# A minibinder for the RNA methyltransferase RsmD

The surface that this binder covers on its target, the bacterial 16S rRNA (guanine(966)-N(2))-methyltransferase RsmD, consists of a helix, a neighboring β-strand and the adjoining loops. Isoleucines give it a hydrophobic center, and lysines make up much of its rim.

Target sequence: MRIISGGLKGRKIPNVYNIKNVSPSSDFLKGVLFNAIGADIEGKVFCDLYAGTGNVGFEAGSRGAAFCIFIETSPELISIIIKLSKQFKIEEKLKIIKKDVLKVLTQAQGKAQGFLKEYRPDYIFIDPPYNLSLCGKTVNEIAAGAEMSGFYPENIIVQHDKSEMLSDKYPPYELVKEKKHGKSILSFYQQLP

Starting binder, 63 residues: VSDDDDDRRRRRRRFDYDSDELLEELGGDEEALIRLIVELISQQGDDVTLVFRKDGFSIEVPA

Here is the predicted structure of the unmutated complex.
């Protein structure tokens, strides 16, 4: 995989085929994702919740995100994210959190310092491991955390298989856009006015 | 009353490392530095934040 646009254009991201069904078509979907986001990414905080190799998070950084947050549990994948951050010379523009995503989102609910209030992400990207039905659950916990913390990410974006049906609403978030390619869907949720 | 003390005990602990110092001890081996960082993170278990700075890195864990 490669960075498609921005300051890191053409830089390589390793493919990790042992982490189930990462296909070459994911570069196309990454292009669709950032074309839909457009220039709004500039100066924003981007959170890659199920980071993997950091492919999407590094693309956001390349396109002008001010700060990137990578959440990943695997030491092997974290090693790759660290190595890439050093090769790309952007380590000061990121944090890496080694923790289960659902625990990140639920740990401090009802406390003064929750994940959303501490890190204040403008964008949250969700592409969980295949077969675990985590997409809807993750969006639900972000919406609940936003209500409890008072910080509302501008955009929640989910990459999911067509067979994993998501709700049109996770209050106060509503589905505002879908982009479909093959069996994959990018679903965009925003807090509407 | 005791609830305030429990909240204070949940503050994160932070460990700061000097990358230049560690790299010198590793003979300039950047790959060895990355392996050391991953080992330090793995030793803390689950719930670890890694932050890079200009001259080093920090590892933050629950109190």
């Amino acid at each position: 995989m490669r960075i498609i646009s921005g300051g890191l254009k053409g830089r390589k991201i390793p493919n990790v085929y042992n982490i189930k069904n990462v296909s070459p078509s994911s570069d196309f979907l990454k292009g669709v994702l950032f074309n839909a986001i457009g220039a709004d990414i500039e100066g924003k905080v981007f959170c890659d919740l199920y980071a993997g190799t950091g492919n999407v998070g590094f693309e956001a950084g390349s396109r002008g995100a001010a700060f990137c947050i990578f959440i990943e549990t695997s030491p092997e994948l974290i090693s790759i994210i660290i190595k890439l951050s050093k090769q790309f010379k952007i380590e000061e523009k990121l944090k890496i959190i080694k923790k289960d995503v659902l625990k990140v989102l639920t740990q401090a609910q009802g406390k003064a310092q929750g994940f959303l209030k501490e890190y204040r992400p403008d964008y949250i990207f969700i592409d969980p491991p295949y077969n675990l039905s985590l997409c809807g659950k993750t969006v639900n916990e972000i919406a609940a955390g936003a209500e409890m913390s008072g910080f509302y990410p501008e955009n929640i974006i989910v990459q999911h298989d067509k067979s994993e049906m998501l709700s049109d609403k996770y209050p106060p978030y509503e589905l505002v856009k879908e982009k479909k390619h093959g069996k994959s869907i990018l679903s965009f949720y925003q807090q509407l006015p | 009353v005791s609830d305030d003390d429990d909240d204070r005990r949940r503050r994160r602990r932070r460990f700061d490392y000097d990358s230049d110092e560690l790299l010198e001890e590793l003979g300039g081996d950047e790959e060895a530095l990355i392996r050391l960082i991953v080992e330090l993170i793995s030793q803390q278990g689950d719930d670890v934040t890694l932050v890079f700075r200009k001259d080093g890195f920090s590892i933050e864990v629950p109190a």

The binder's second helix lies against the target helix that carries Pro75, Ile78, Ser79, Ile82, Lys83 and Lys86. Its second strand pairs with the target strand running from Leu94 to Lys98, and the loops at either end reach the target's Lys99 and Glu92.

Each candidate below carries one replacement and is compared with the parent sequence, meaning the best design up to that point. All structures, and every gain, loss or tie, come from computation and have not been measured.

(1) L50W is predicted to be strongly deleterious. In the parent, the binder's strand residue Leu50 packs against the target's Ile82 and Ile96 and makes a backbone hydrogen bond with the latter. The tryptophan candidate cannot be placed on the target with confidence. A likely reason is that the indole ring is too large for the space between the isoleucines and interferes with strand pairing.

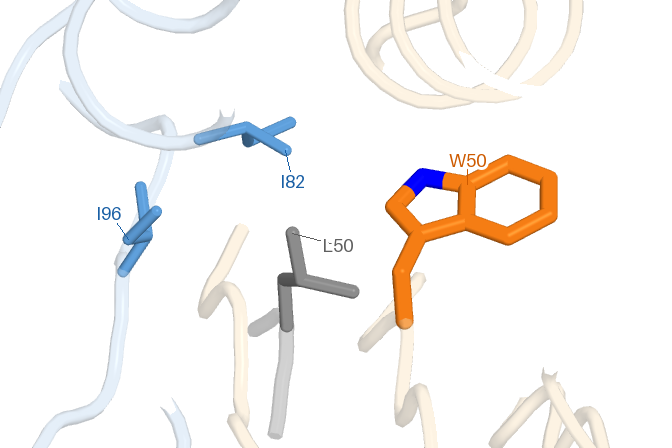
L50W laid onto the parent's pose beside target Ile82 and Ile96, with the old side chain in gray, the new one in orange and target residues in blue. These views use one predicted model apiece and draw its polar contacts as dashes; the discussion ignores those that don't recur across predictions.

(2) G45K is predicted to diminish binding sharply. Gly45, in the loop leading into the binder's second strand, hydrogen-bonds through its backbone to the target's Lys98. Lysine finds no lasting contact here, and the backbone bond from binder Asp47 to Lys98 disappears as well. The turn may require glycine's conformational freedom, and a positive charge is probably unwelcome so near the target's lysines.

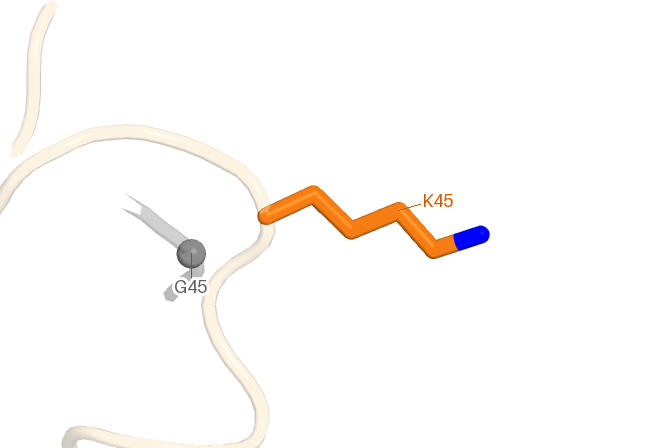
Close-up of G45K, with no target residue near enough to be drawn.

(3) For F52H, the prediction is a large loss of binding. Phe52, on the binder's strand, rests against the target's Ile82, Lys86 and Glu91. Histidine stays against Glu91 and forms a hydrogen bond with it, but gives up Ile82 and Lys86. The new polar interaction apparently cannot repay the nonpolar surface that the phenyl ring covered.

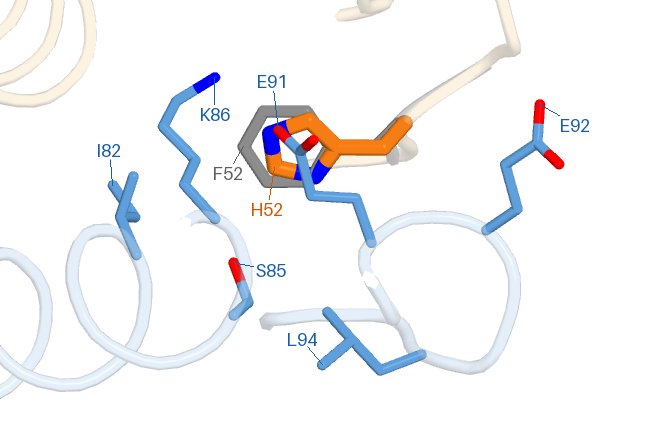
F52H among target residues including Ile82, Lys86 and Glu91.

(4) V48Y is predicted to be highly deleterious. Val48, near the start of the binder's strand, makes a backbone hydrogen bond with the target's Lys98. Tyrosine has the same backbone groups, yet the candidate yields no reliable model of the complex. Its bulk may prevent the strands from approaching closely or may disturb the binder's own packing.

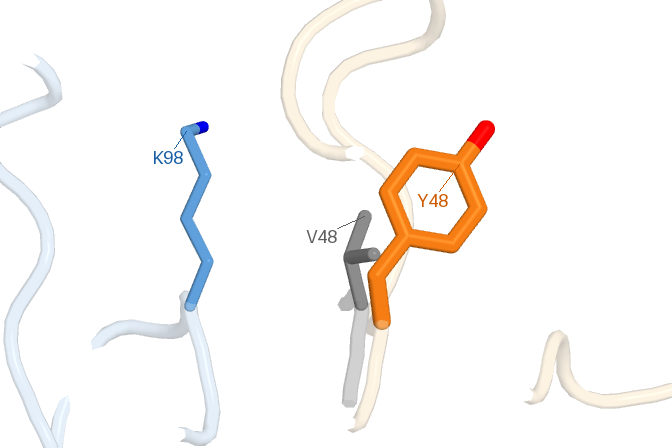
V48Y beside target Lys98.

(5) D47L is predicted to diminish binding greatly. The binder's loop residue Asp47 packs against the target's Lys99, forms a salt bridge with it and shares a backbone hydrogen bond with Lys98. With leucine, the binding arrangement becomes uncertain. Leucine is similar in size but cannot pair with a charge, which suggests that this stretch of the rim favors a carboxylate.

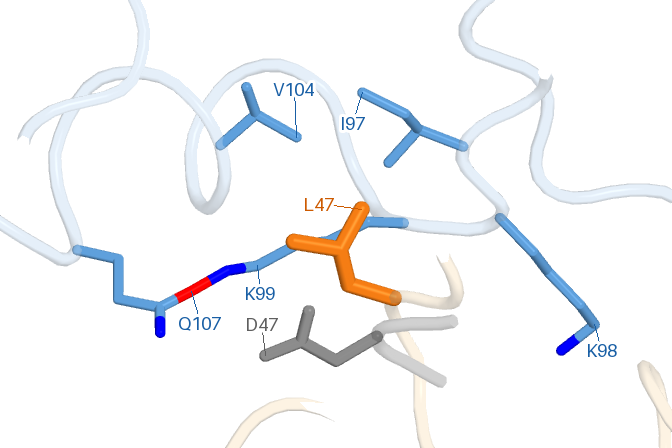
D47L laid onto the parent's pose, near target residues including Lys98, Lys99 and Gln107.

(6) V38L is predicted to be deleterious. Val38, in the binder's second helix, sits against the target's Pro75 and Ser79. Leucine keeps these partners, but the neighboring binder residue Ile37 loses its packing on the target's Ile82. The longer side chain may hold the helices slightly apart.

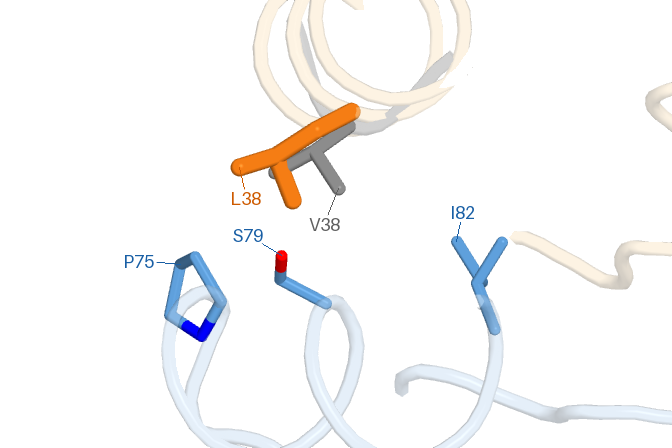
V38L facing target Pro75, Ser79 and Ile82.

(7) V51T is predicted to be neutral. Val51, on the binder's strand, packs against the target's Lys95, and threonine does the same. The replacement exchanges a methyl group for a hydroxyl while preserving the branched shape, so this position does not appear to need a wholly nonpolar residue. The parent sequence is retained.

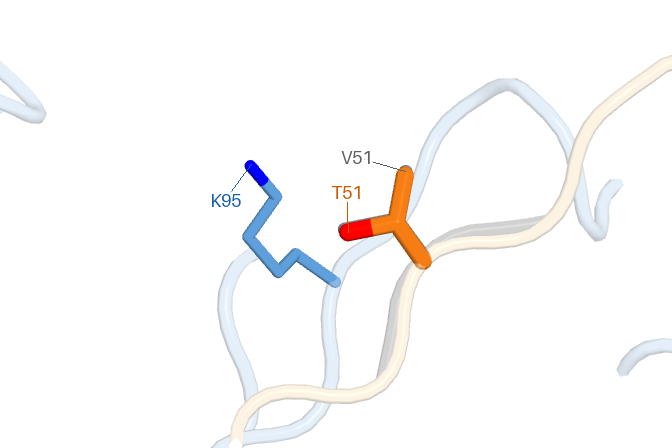
V51T next to target Lys95.

(8) With V38F, predicted binding falls steeply. Phenylalanine keeps the valine's contacts with the target's Pro75 and Ser79 and also reaches Glu76, while binder Ile41 shifts from the target's Lys98 to Ile78. Together with V38L, this suggests a tight fit between the helices, in which the penalty grows with the size of the side chain even when it touches more of the target.

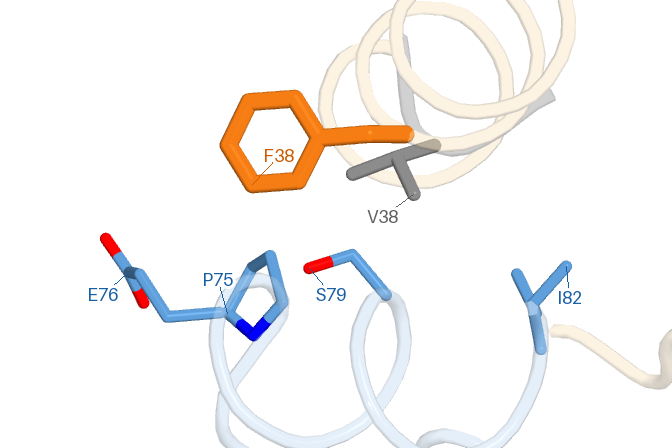
V38F with target Pro75, Glu76, Ser79 and Ile82.

(9) E31K is predicted to diminish binding. Glu31, early in the binder's second helix, forms a salt bridge with the target's Lys83. The lysine that replaces it makes no persistent contact, and binder Phe52 loses its packing on the target's Lys86. Turning an attraction into a likely repulsion is a plausible explanation.

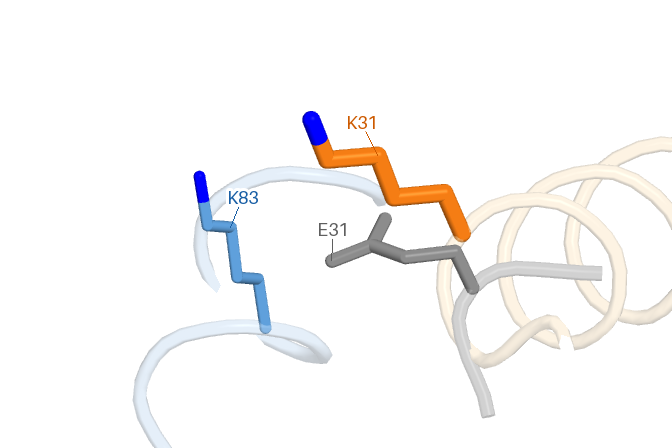
E31K opposite target Lys83.

(10) I41Y is predicted to be severely deleterious. Ile41, toward the end of the binder's second helix, packs against the target's Lys98, close to where the target's helix and strand meet. No dependable pose emerges for the tyrosine candidate. A broad, rigid ring with a polar tip may be hard to accommodate in this largely aliphatic junction.

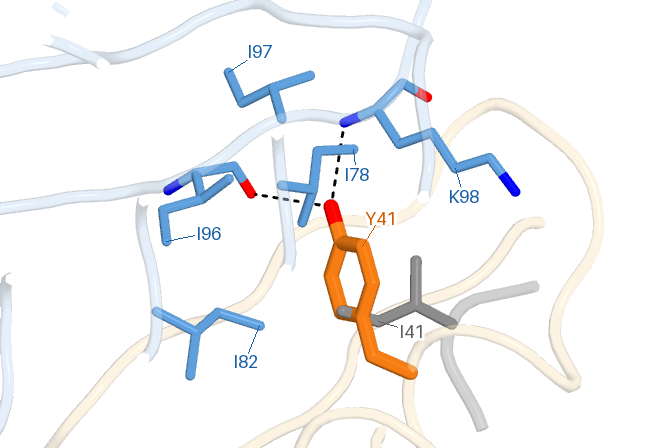
I41Y near target residues including Ile78, Ile82, Ile96 and Lys98.

(11) V51S is predicted to boost binding. Serine packs against the target's Lys95 as valine did, and elsewhere binder Ile41 gains contact with the target's Ile78. Because threonine was neutral, smaller size or the loss of branching seems more relevant than the hydroxyl alone, perhaps letting the binder settle differently. The Ile78 contact is not a full explanation, since it also appeared with V38F. This candidate becomes the parent sequence.

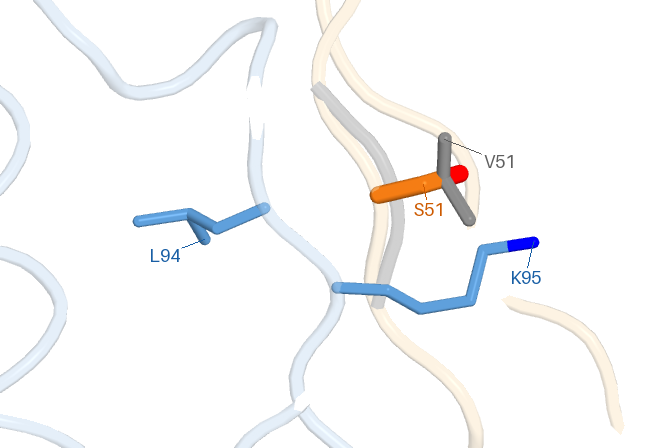
V51S beside target Leu94 and Lys95.

(12) I34W, made on the Ser51 parent, is predicted to diminish binding substantially. The binder's helix residue Ile34 packs against the target's Ile82 and Lys83. Tryptophan keeps Lys83 but loses Ile82, while binder Phe52 picks up the target's Leu94. The large ring probably cannot nestle against the target helix as isoleucine does, and the added contact does not compensate.

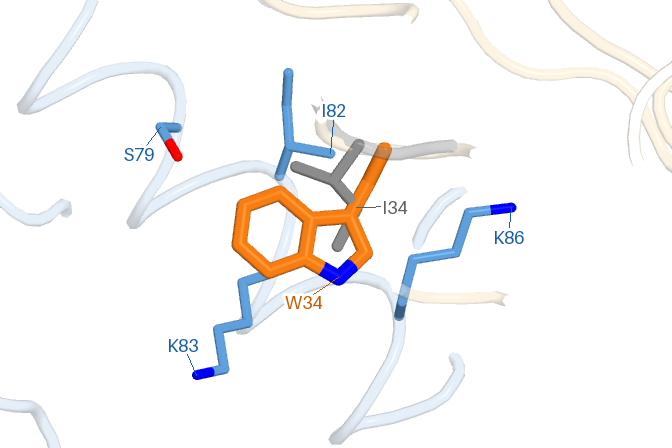
I34W against target Ser79, Ile82, Lys83 and Lys86.

(13) I41M is predicted to be beneficial. Methionine packs against the target's Ile78, as the binder's Ile41 does in the current parent, and binder Phe52 ceases to touch the target's Ile82. These contacts alone do not account for the gain. A slender, flexible chain may fit the junction better than branched isoleucine, which would also be consistent with the poor result for tyrosine. The parent sequence now carries V51S+I41M.

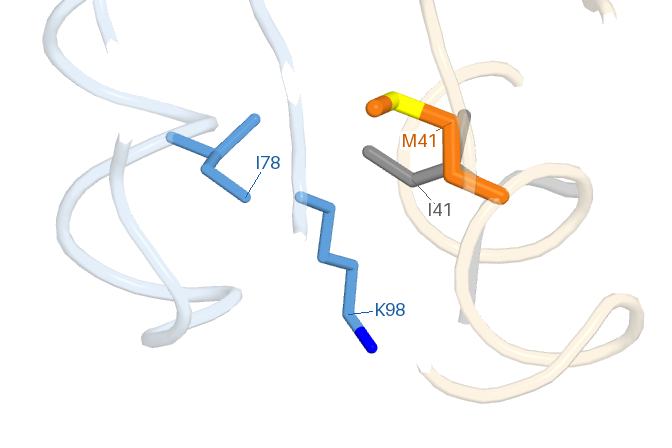
I41M with target Ile78 and Lys98.

(14) The prediction for T49I is deleterious. Thr49, on the binder's strand, only grazes the target's Lys95, Ile96, Ile97 and Tyr119. Isoleucine packs against Ile97, which might seem an advantage, so the contacts leave the loss unexplained. The extra bulk or the missing hydroxyl may unsettle the paired strands.

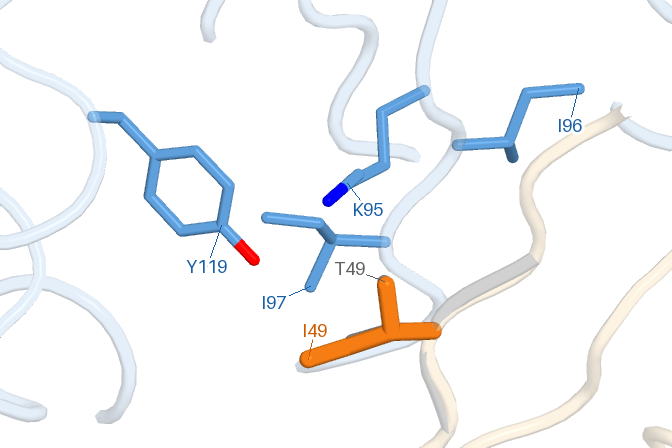
T49I among target Lys95, Ile96, Ile97 and Tyr119.

(15) K54E is predicted to leave binding essentially unchanged. Lys54, in the loop after the binder's strand, lies against the target's Glu92, whereas glutamate makes only a glancing contact with it. Unlike the charge reversal at binder position 31, this one breaks no salt bridge, which may be why it is tolerated. It is not carried forward.

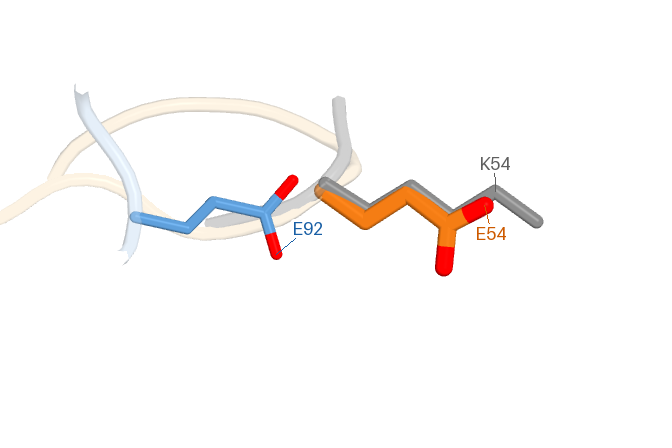
K54E near target Glu92.

(16) R9E is predicted to have no appreciable effect. Neither arginine nor glutamate at this position in the binder's N-terminal loop holds a steady contact with the target. Nearby, binder Asp6 gains packing and a salt bridge with the target's Lys111, but an ion pair on an exposed and probably mobile segment may be worth little. Arg9 stays.

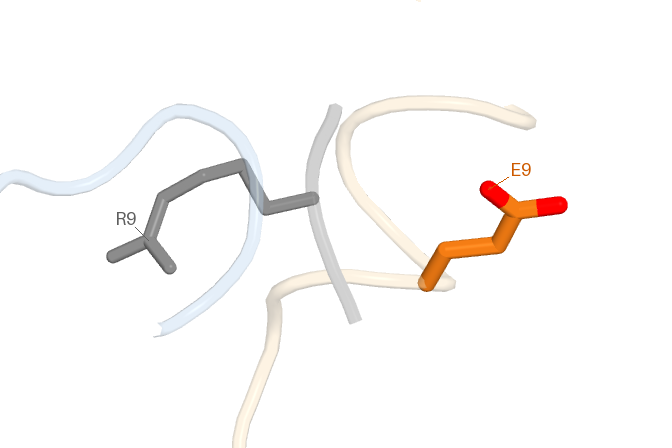
R9E with the parent binder laid onto the new pose and no target residue near enough to be drawn.

(17) K54N is predicted to be neutral. In place of the lysine's packing against the target's Glu92, the binder's asparagine makes a backbone hydrogen bond to that residue. Positive, negative and uncharged side chains thus fare alike here, suggesting that this edge of the interface depends little on the side chain. The parent sequence is kept.

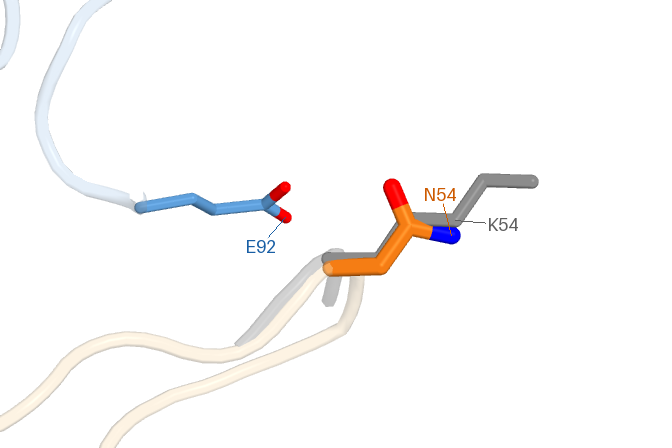
K54N near target Glu92.

The best design overall is the starting binder with V51S+I41M. It is predicted to bind much better than the start, and its interface is modelled with confidence.

Final sequence: VSDDDDDRRRRRRRFDYDSDELLEELGGDEEALIRLIVELMSQQGDDVTLSFRKDGFSIEVPA

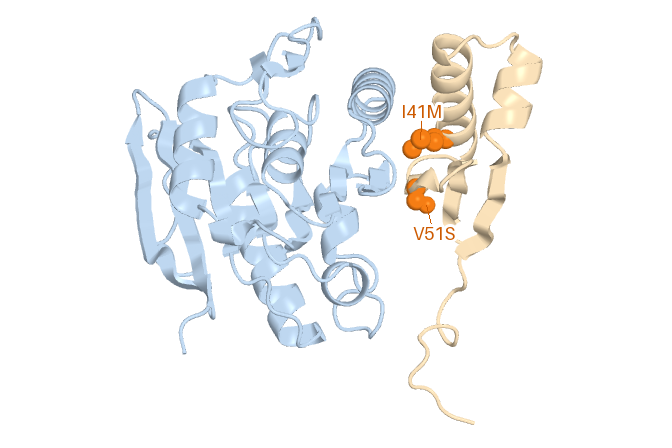
The whole final complex, with the target in pale blue, the binder in pale orange and the side chains that differ from the start as orange spheres.

On this target, the predictions favor a closely fitted hydrophobic center. Binder Ile34, Ile37 and Leu50 gather around the target's Ile82, Val38 sits against Pro75 and Ser79, and a flexible methionine at 41 meets Ile78. Phenylalanine is preferred to histidine at binder position 52, against the target's Lys86 and Glu91.

Along the target's strand, the favored design keeps backbone hydrogen bonds from Leu50 to the target's Ile96 and from Gly45 and Val48 to its Lys98. Glycine at 45, threonine at 49 and a small serine at 51 are the preferred residues among those compared. At the rim, acidic side chains suit the target's lysines: binder Glu31 pairs with Lys83, Asp47 with Lys99 and, in the final model, Asp46 with Lys103, although position 46 was not varied. Binder positions 9 and 54 appear permissive.

The predictions disfavor large aromatic rings at binder positions 34, 38, 41, 48 and 50, even modest enlargement at 38 or 49, lysine at 31 or 45, and a nonpolar substitute for the aspartate at 47.